Scientist: The target is a bacterial 2'-5' RNA ligase superfamily protein.

Target sequence: MDPLVVTAVLDEPAQSRLNTLRRRHFPPERNHLDAHVTLFHALPGEHETPVAAALTDAVRREPPEAVVCDPRLLGRGVAFRVDAPGLLALRADLARAFGPWLTRQDRGKRELHVTVQNKVQPEQARDLHAALSGDPPERTAVVALGLWRYRGGPWEPVATFPFAP

Starting minibinder: SFFGFDESKFDADQKELFDFFKSFARRFLRAVRSGRSTEDYSEDALQRKMSEFEDDDDYELNKLMNALLDAFFELEKEAER

The predicted pose of the binder on its target:
């Protein structure tokens, strides 16, 4: 069964700014998604119901604060660090609940990020990284968690889980 | 085929990741065979370095990354014997 992906959704205007950067800097043939913060890359698709239940419980709290900062050079792109201690703690709780379902990649994840460019030549990545390095940190919040199904390329939306007002 | 992987089906991103992995694994084995410290070649170190190849949108690349982490875990176990 196709795997599940779990993301965090940032508040405006951060989300729209990141979407604009992604639209501008991702190769168009590779850009099928809005900018996103991935919490889990691949959970077993057959466990959709318990995953959704865990996300429903996890969002019974106020939106965590987040800071989009510290652009980092990837080999073929750029990502921002997302400094969100409340979200990272929430992710750790979910990781414990998902336990045996986690891949090694998801078990080892220690940091949060949002990618605005990938799949380009390294010199393009260096140019964008340099251009973004002067940007101030952007304070925002995590307003929802997203659940998706990987469908061989694009992600299919399953549900959105808003945090408490 | 290195570690039993069939590179003939890899796209360019997968090949870059796999080439890095081969280099990392060879350095680990060289350290083991020479009796040198392997603490720079842990699973955590591998994952941190492979994070530079991450693309959340590319499931097949993420599958390979997990398979390489699994392969390295087994390599570490074999080296402890």
């Amino acid at each position: 069964m196709d795997p599940l992906v779990v993301t965090a959704v940032l508040d405006e205007p951060a989300q729209s700014r990141l979407n604009t950067l992604r639209r501008r800097h991702f190769p168009p043939e590779r850009n099928h998604l809005d900018a996103h913060v991935t919490l889990f890359h691949a959970l077993p698709g057959e466990h959709e119901t318990p995953v959704a239940a865990a996300l429903t419980d996890a969002v019974r709290r106020e939106p965590p604060e987040a800071v989009v900062c510290d652009p980092r050079l990837l080999g073929r792109g750029v990502a921002f660090r997302v400094d969100a201690p409340g979200l990272l703690a929430l992710r750790a709780d979910l990781a414990r609940a998902f336990g045996p379902w986690l891949t090694r990649q998801d078990r080892g994840k220690r940091e949060l990020h949002v990618t605005v460019q990938n799949k380009v030549q390294p010199e393009q990545a260096r140019d964008l990284h340099a251009a973004l390095s002067g940007d101030p940190p952007e304070r925002t919040a995590v307003v929802a968690l997203g659940l998706w199904r990987y469908r061989g390329g694009p992600w299919e939306p399953v549900a959105t889980f808003p945090f408490a007002p | 085929s290195f570690f039993g992987f069939d590179e003939s089906k890899f796209d360019a991103d997968q090949k870059e990741l796999f080439d890095f992995f081969k280099s990392f694994a060879r350095r680990f084995l060289r350290a083991v065979r020479s009796g040198r410290s392997t603490e720079d070649y842990s699973e955590d170190a591998l994952q941190r370095k492979m994070s530079e190849f991450e693309d959340d949108d590319d499931y097949e690349l993420n599958k390979l990354m997990n398979a390489l982490l699994d392969a390295f875990f087994e390599l570490e176990k074999e080296a402890e014997r």

Colleague: Every structure here, and every gain, loss or tie, is a computed estimate rather than a measurement.

Scientist: What does K49A/E52I do for the binder?

Colleague: It gives a predicted gain and becomes the incumbent, the design that further changes build on. Both positions lie in binder helix 2. Position 49 has no lasting target contact either way, and I52 keeps the backbone hydrogen bond that E52 makes to target G75. Binder D13 loses a salt bridge to target R30, so the contacts do not explain the gain.

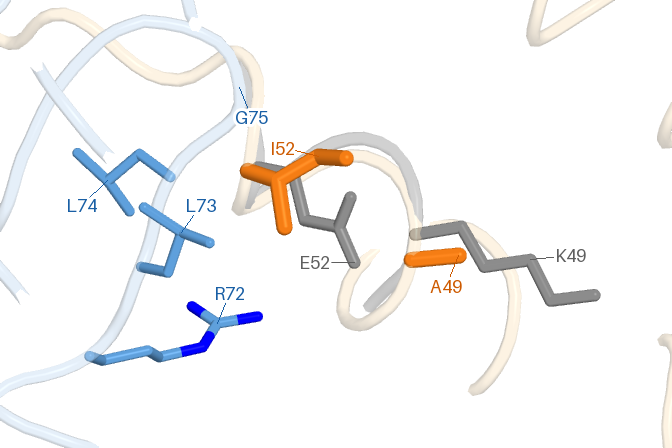
K49A/E52I near target R72, L74 and G75, with old side chains gray, new ones orange and target residues blue. Throughout, dashed lines are the polar contacts of just the one model drawn; some don't hold up in repeat predictions, and the text doesn't count them.

Scientist: And N62I/M65I/D70E, in helix 3?

Colleague: This mutant is superior by the score and is carried forward. N62 and M65 only graze the target, whereas I62 rests against target H41 and I65 against target Q105. E70 preserves the salt bridge to target R104. The branched hydrophobic side chains may fit this surface more snugly, but contacts in the binder's loop also shift, and no single change can take the credit.

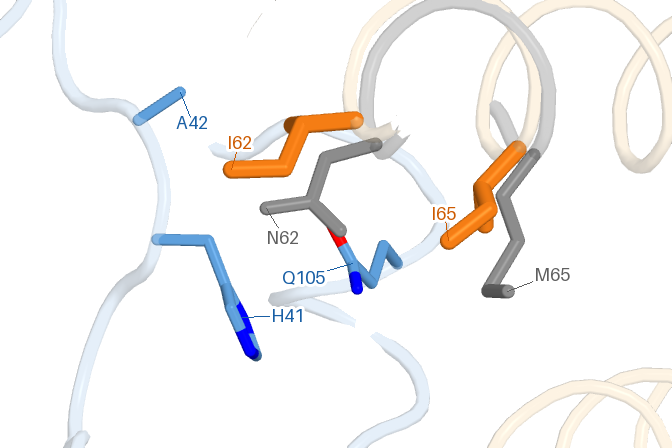
N62I/M65I beside target H41, A42 and Q105.

Scientist: How does S51N/D57S/F73H fare?

Colleague: It is about level by the score, so the incumbent stays. N51 drops the serine's hydrogen bond to target R72. In the loop, S57 touches target H32 as well as L33, while H73 still lies against target R104 and adds a hydrogen bond to it. Small benefits and costs may cancel.

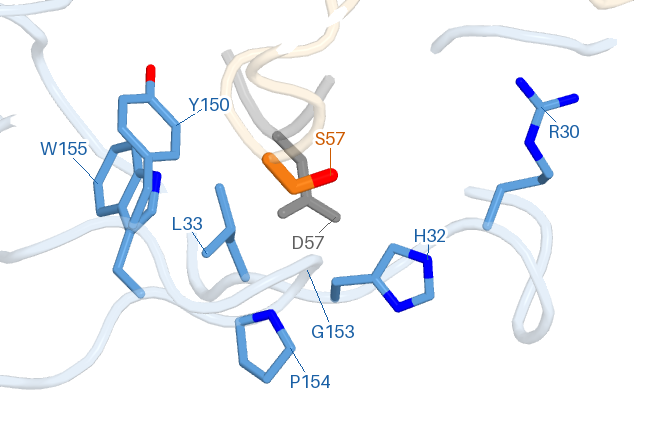
D57S with target H32, L33 and W155.

Scientist: What about D44Y/E54N/F73Q?

Colleague: That is a large predicted loss. Y44 finds no steady partner, and N54 hydrogen-bonds to target H113 instead of Q105. Q73 gives up most of the phenyl ring's contact with target R104, and binder Q47 separates from target Q105 and G108. Weaker packing along that stretch of the target is a plausible cause.

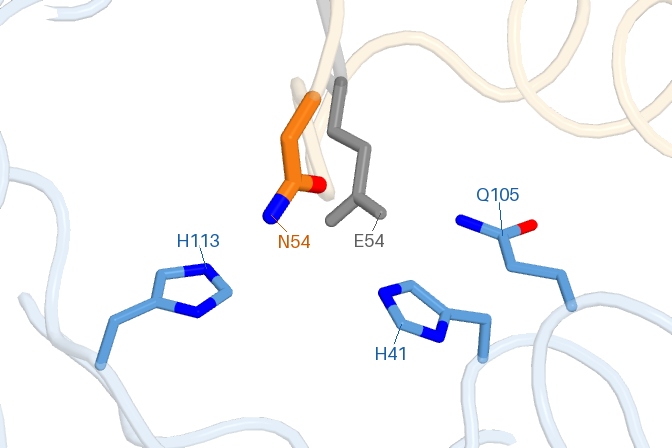
E54N among target H41, Q105 and H113.

Scientist: What happens with E43D/D55Y/N66H?

Colleague: It is predicted to destabilize the complex greatly. D43 retains the salt bridge to target R104, but uncharged Y55 loses the one to target K119. H66 still meets target T103, yet lacks the asparagine's hydrogen bonds to the backbone of target R104 and Q105. Backbone partners offer little freedom of geometry, so a ring may substitute poorly for the small amide.

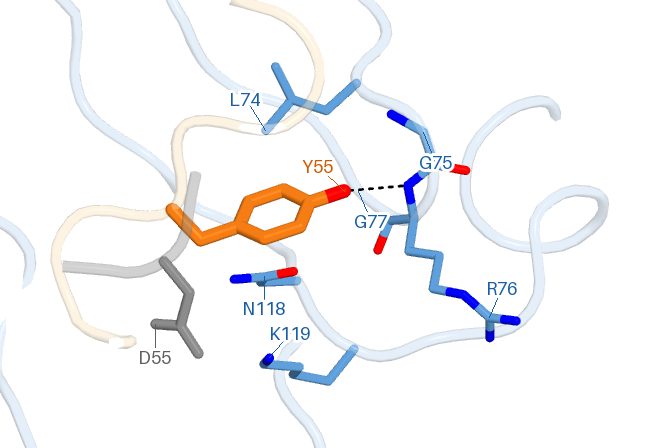
D55Y near target R76, N118 and K119.

Scientist: And R48E/S51N, in helix 2?

Colleague: It is inferior by the score. Position 48 only skims target R72 with either charge, and N51 again forfeits the hydrogen bond to that arginine. Since S51N also appears in a neutral mutant, the charge reversal may contribute, but the contacts do not settle it.

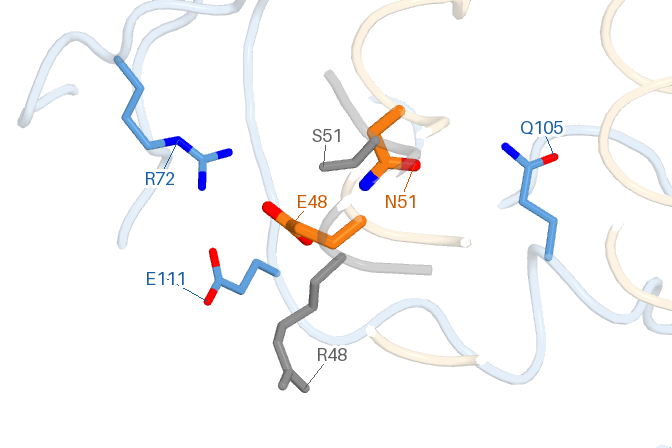
R48E/S51N with target R72, Q105 and E111.

Scientist: What comes of N66T/E70M/F73Q?

Colleague: A large predicted loss. T66 loses the hydrogen bonds to the target backbone at R104 and Q105, and M70 cannot form a salt bridge with target R104. Q73 trades ring packing for a hydrogen bond to the same arginine. Together, these changes probably loosen helix 3's hold on the target.

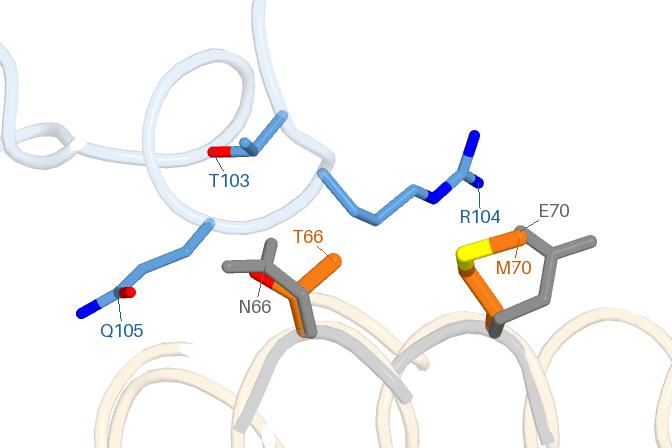
N66T/E70M beside target T103, R104 and Q105.

Scientist: How about Q47I/E54A/D57S?

Colleague: It is predicted to stabilize the complex and becomes the incumbent. I47 sits against target Q105 and G108 without the glutamine's hydrogen bond, and S57 maintains contact with target L33. A54 gives up a hydrogen bond to target Q105, which binder S51 now engages in place of target R72. Binder R48 and I52 settle against target E111 and H113 respectively, while binder D55 leaves target K119. Trimming the acidic loop may let helix 2 seat better, though the changes are not tested separately.

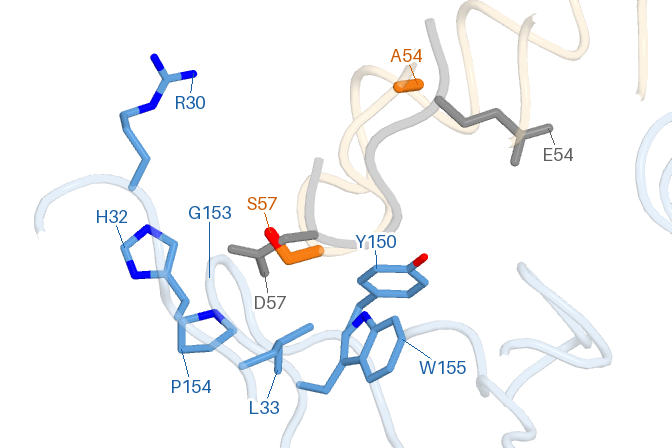
E54A/D57S with target H32, L33, Y150 and W155.

Scientist: What does R48N/I65H do?

Colleague: By the score, it is far inferior to the new incumbent. R48 now forms a salt bridge with target E111, despite the like charge of target R72 nearby, and the shorter, neutral N48 has no stable partner. H65 loses most of the isoleucine's contact with target Q105. Either could matter, and binder residues 51 to 53 lose contacts too.

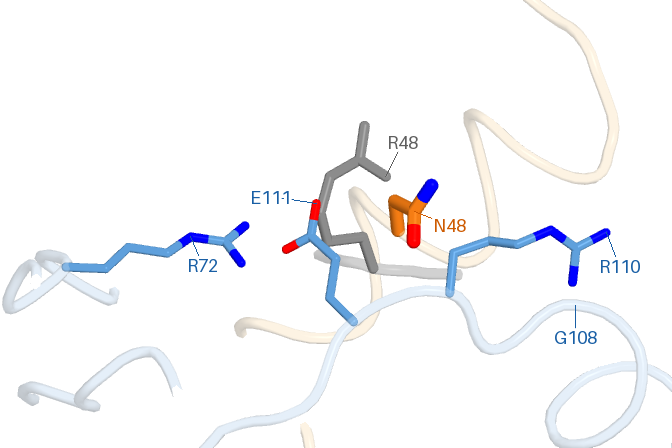
R48N near target R72, R110 and E111.

Scientist: And E16D/F53I?

Colleague: The prediction is essentially unchanged, and neither change is kept. In helix 1, D16 preserves the salt bridge to target R76. I53 retains the backbone hydrogen bond to target N118 and adds contact with target L74. Binder D55 gains hydrogen bonds while binder D56 loses some, perhaps an even trade.

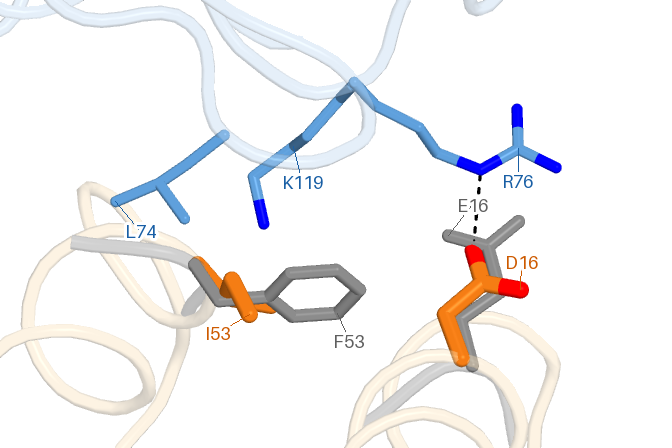
E16D/F53I with target L74, R76 and K119.

Scientist: What is the result of D56Y/L69T?

Colleague: The predicted loss is large. In the binder's loop, D56 hydrogen-bonds to target H36 and T38 while nestling against target H41 and W155. Y56 touches target L33, H36 and W155 but loses those side-chain bonds, suggesting that the site suits a compact polar group. The shorter T69 also reaches only target R104, whereas leucine spans R104 and Q105.

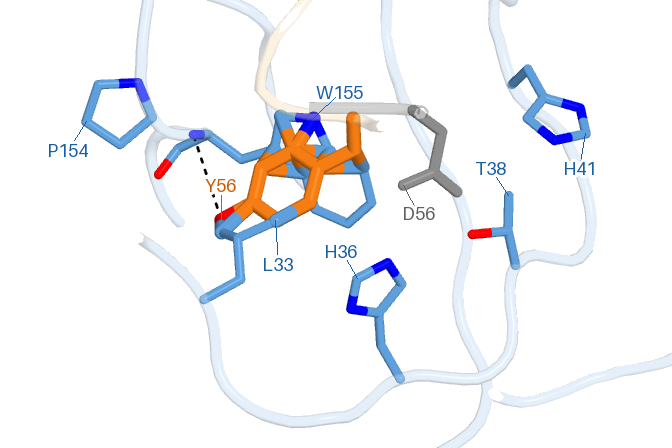
D56Y among target H36, T38, H41 and W155.

Scientist: How does A49L/L69H/E70M compare?

Colleague: It is predicted to be strongly destabilizing. L49 makes no persistent contact, and H69 covers target R104 and Q105 as leucine does. M70 lies along target R104 but loses the salt bridge. That missing charge pair is a likely contributor, although the more polar histidine at 69 may also cost something.

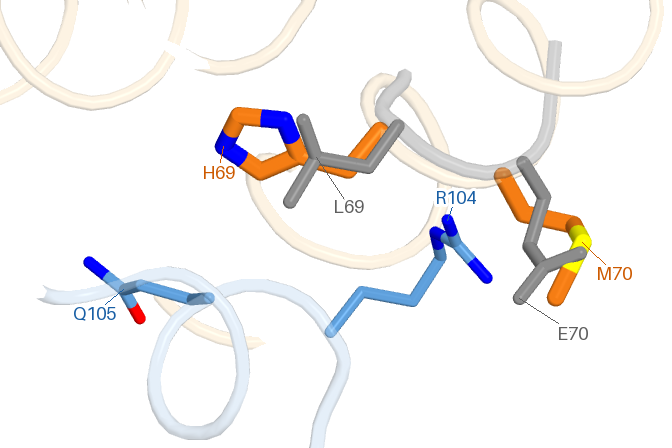
L69H/E70M beside target R104 and Q105.

Scientist: What about R48K/F73Y?

Colleague: It roughly ties by the score, leaving the incumbent in place. K48 keeps the salt bridge to target E111, and Y73 leans on target R104 as phenylalanine does. Preserving the positive charge and the aromatic ring appears sufficient here.

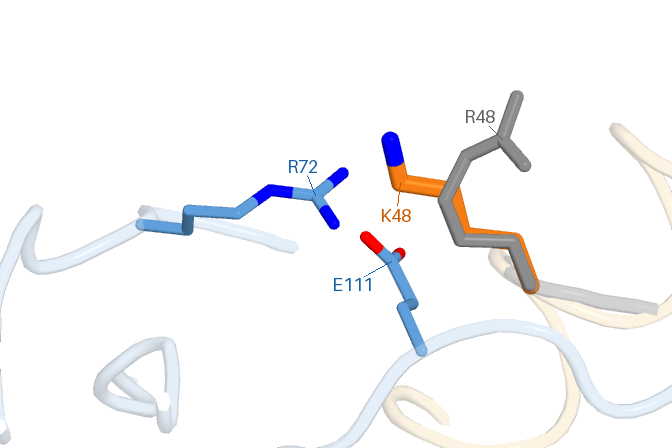
R48K with target R72 and E111.

Scientist: And Y59R/L69M/F73A, in helix 3?

Colleague: This mutant is far inferior by the score. R59 keeps the tyrosine's contacts with target P3 and Y150 and adds a salt bridge to target D2. However, M69 loses target Q105, A73 scarcely reaches target R104, and binder E43 no longer lies snugly against that arginine. The new charge pair apparently cannot offset the thinner packing.

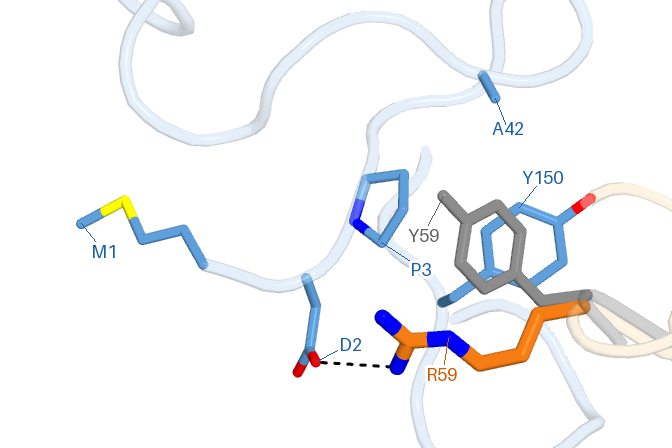
Y59R near target D2, P3 and Y150.

Scientist: What happens with S51Q/I52F/I65S?

Colleague: It brings a predicted loss. Q51 hydrogen-bonds to target H113 instead of Q105, and F52 keeps target L74 while exchanging H113 for A79. The small, polar S65 loses the isoleucine's contact with target Q105. Withdrawing from Q105 at both 51 and 65 may outweigh the new contacts.

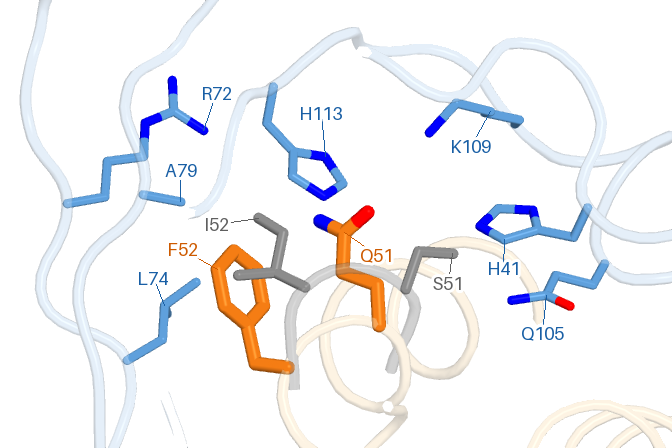
S51Q/I52F among target L74, A79, Q105 and H113.

Scientist: How does V32Y/I62N/F73H fare?

Colleague: It is predicted to destabilize the complex severely. Position 32, in helix 1, has no steady target partner before or after, and H73 stays against target R104. N62 exchanges the isoleucine's contact with target H41 for a hydrogen bond to target Y150. Since F73H also occurs in a neutral mutant, I62N is a reasonable suspect, though a bulky Y32 could disturb the binder's own fold.

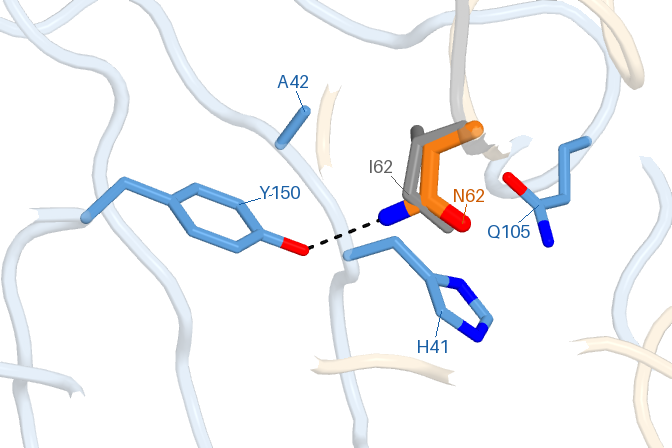
I62N with target H41, Q105 and Y150.

Scientist: And D56I/F73E?

Colleague: That gives a large predicted loss. I56 still touches target H36, T38 and W155, but its side chain cannot hydrogen-bond. E73 replaces ring packing with a salt bridge to target R104, while binder E43 loses its own bridge there. The new acid may simply displace an existing partner.

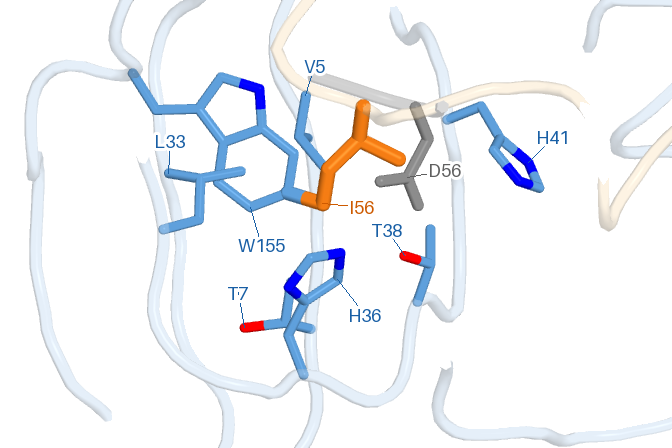
D56I among target H36, T38, H41 and W155.

Scientist: Which design is best overall?

Colleague: The incumbent carrying Q47I/K49A/E52I/E54A/D57S/N62I/M65I/D70E. It is far superior to the start by the score, and its interface is predicted with confidence.

Final sequence: SFFGFDESKFDADQKELFDFFKSFARRFLRAVRSGRSTEDYSEDALIRAMSIFADDSDYELIKLINALLEAFFELEKEAER

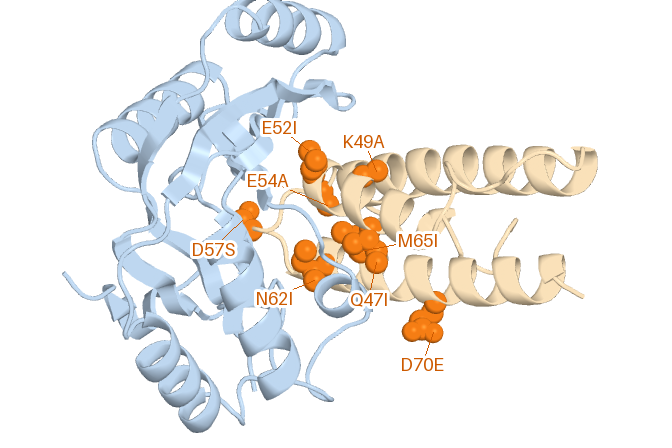
The final complex, with the target pale blue, the binder pale orange and side chains that differ from the start as orange spheres.

Scientist: So what does this target want from a binder?

Colleague: The predictions favor close coverage of target R104 and Q105, although every preference is inferred from combined changes. On the binder, that means acids at 43 and 70, an aromatic ring at 73, leucine at 69 and asparagine at 66 to bond with the target backbone. Isoleucines at 47 and 65 and a serine at 51 complete the surroundings of target Q105.

They also favor binder I52 against target L74 and H113, binder I62 against target H41, and a positive charge at 48 facing target E111. In the binder's loop, D56 supplies hydrogen bonds to target H36 and T38, whereas the acids at 54 and 57 appear dispensable.

The predictions argue against hydrophobic replacements at binder 56 or 70, polar ones at 62, 65 or 69, replacing N66, and removing the ring at 73. A new salt bridge or hydrogen bond is no assurance of a predicted gain when established packing is lost.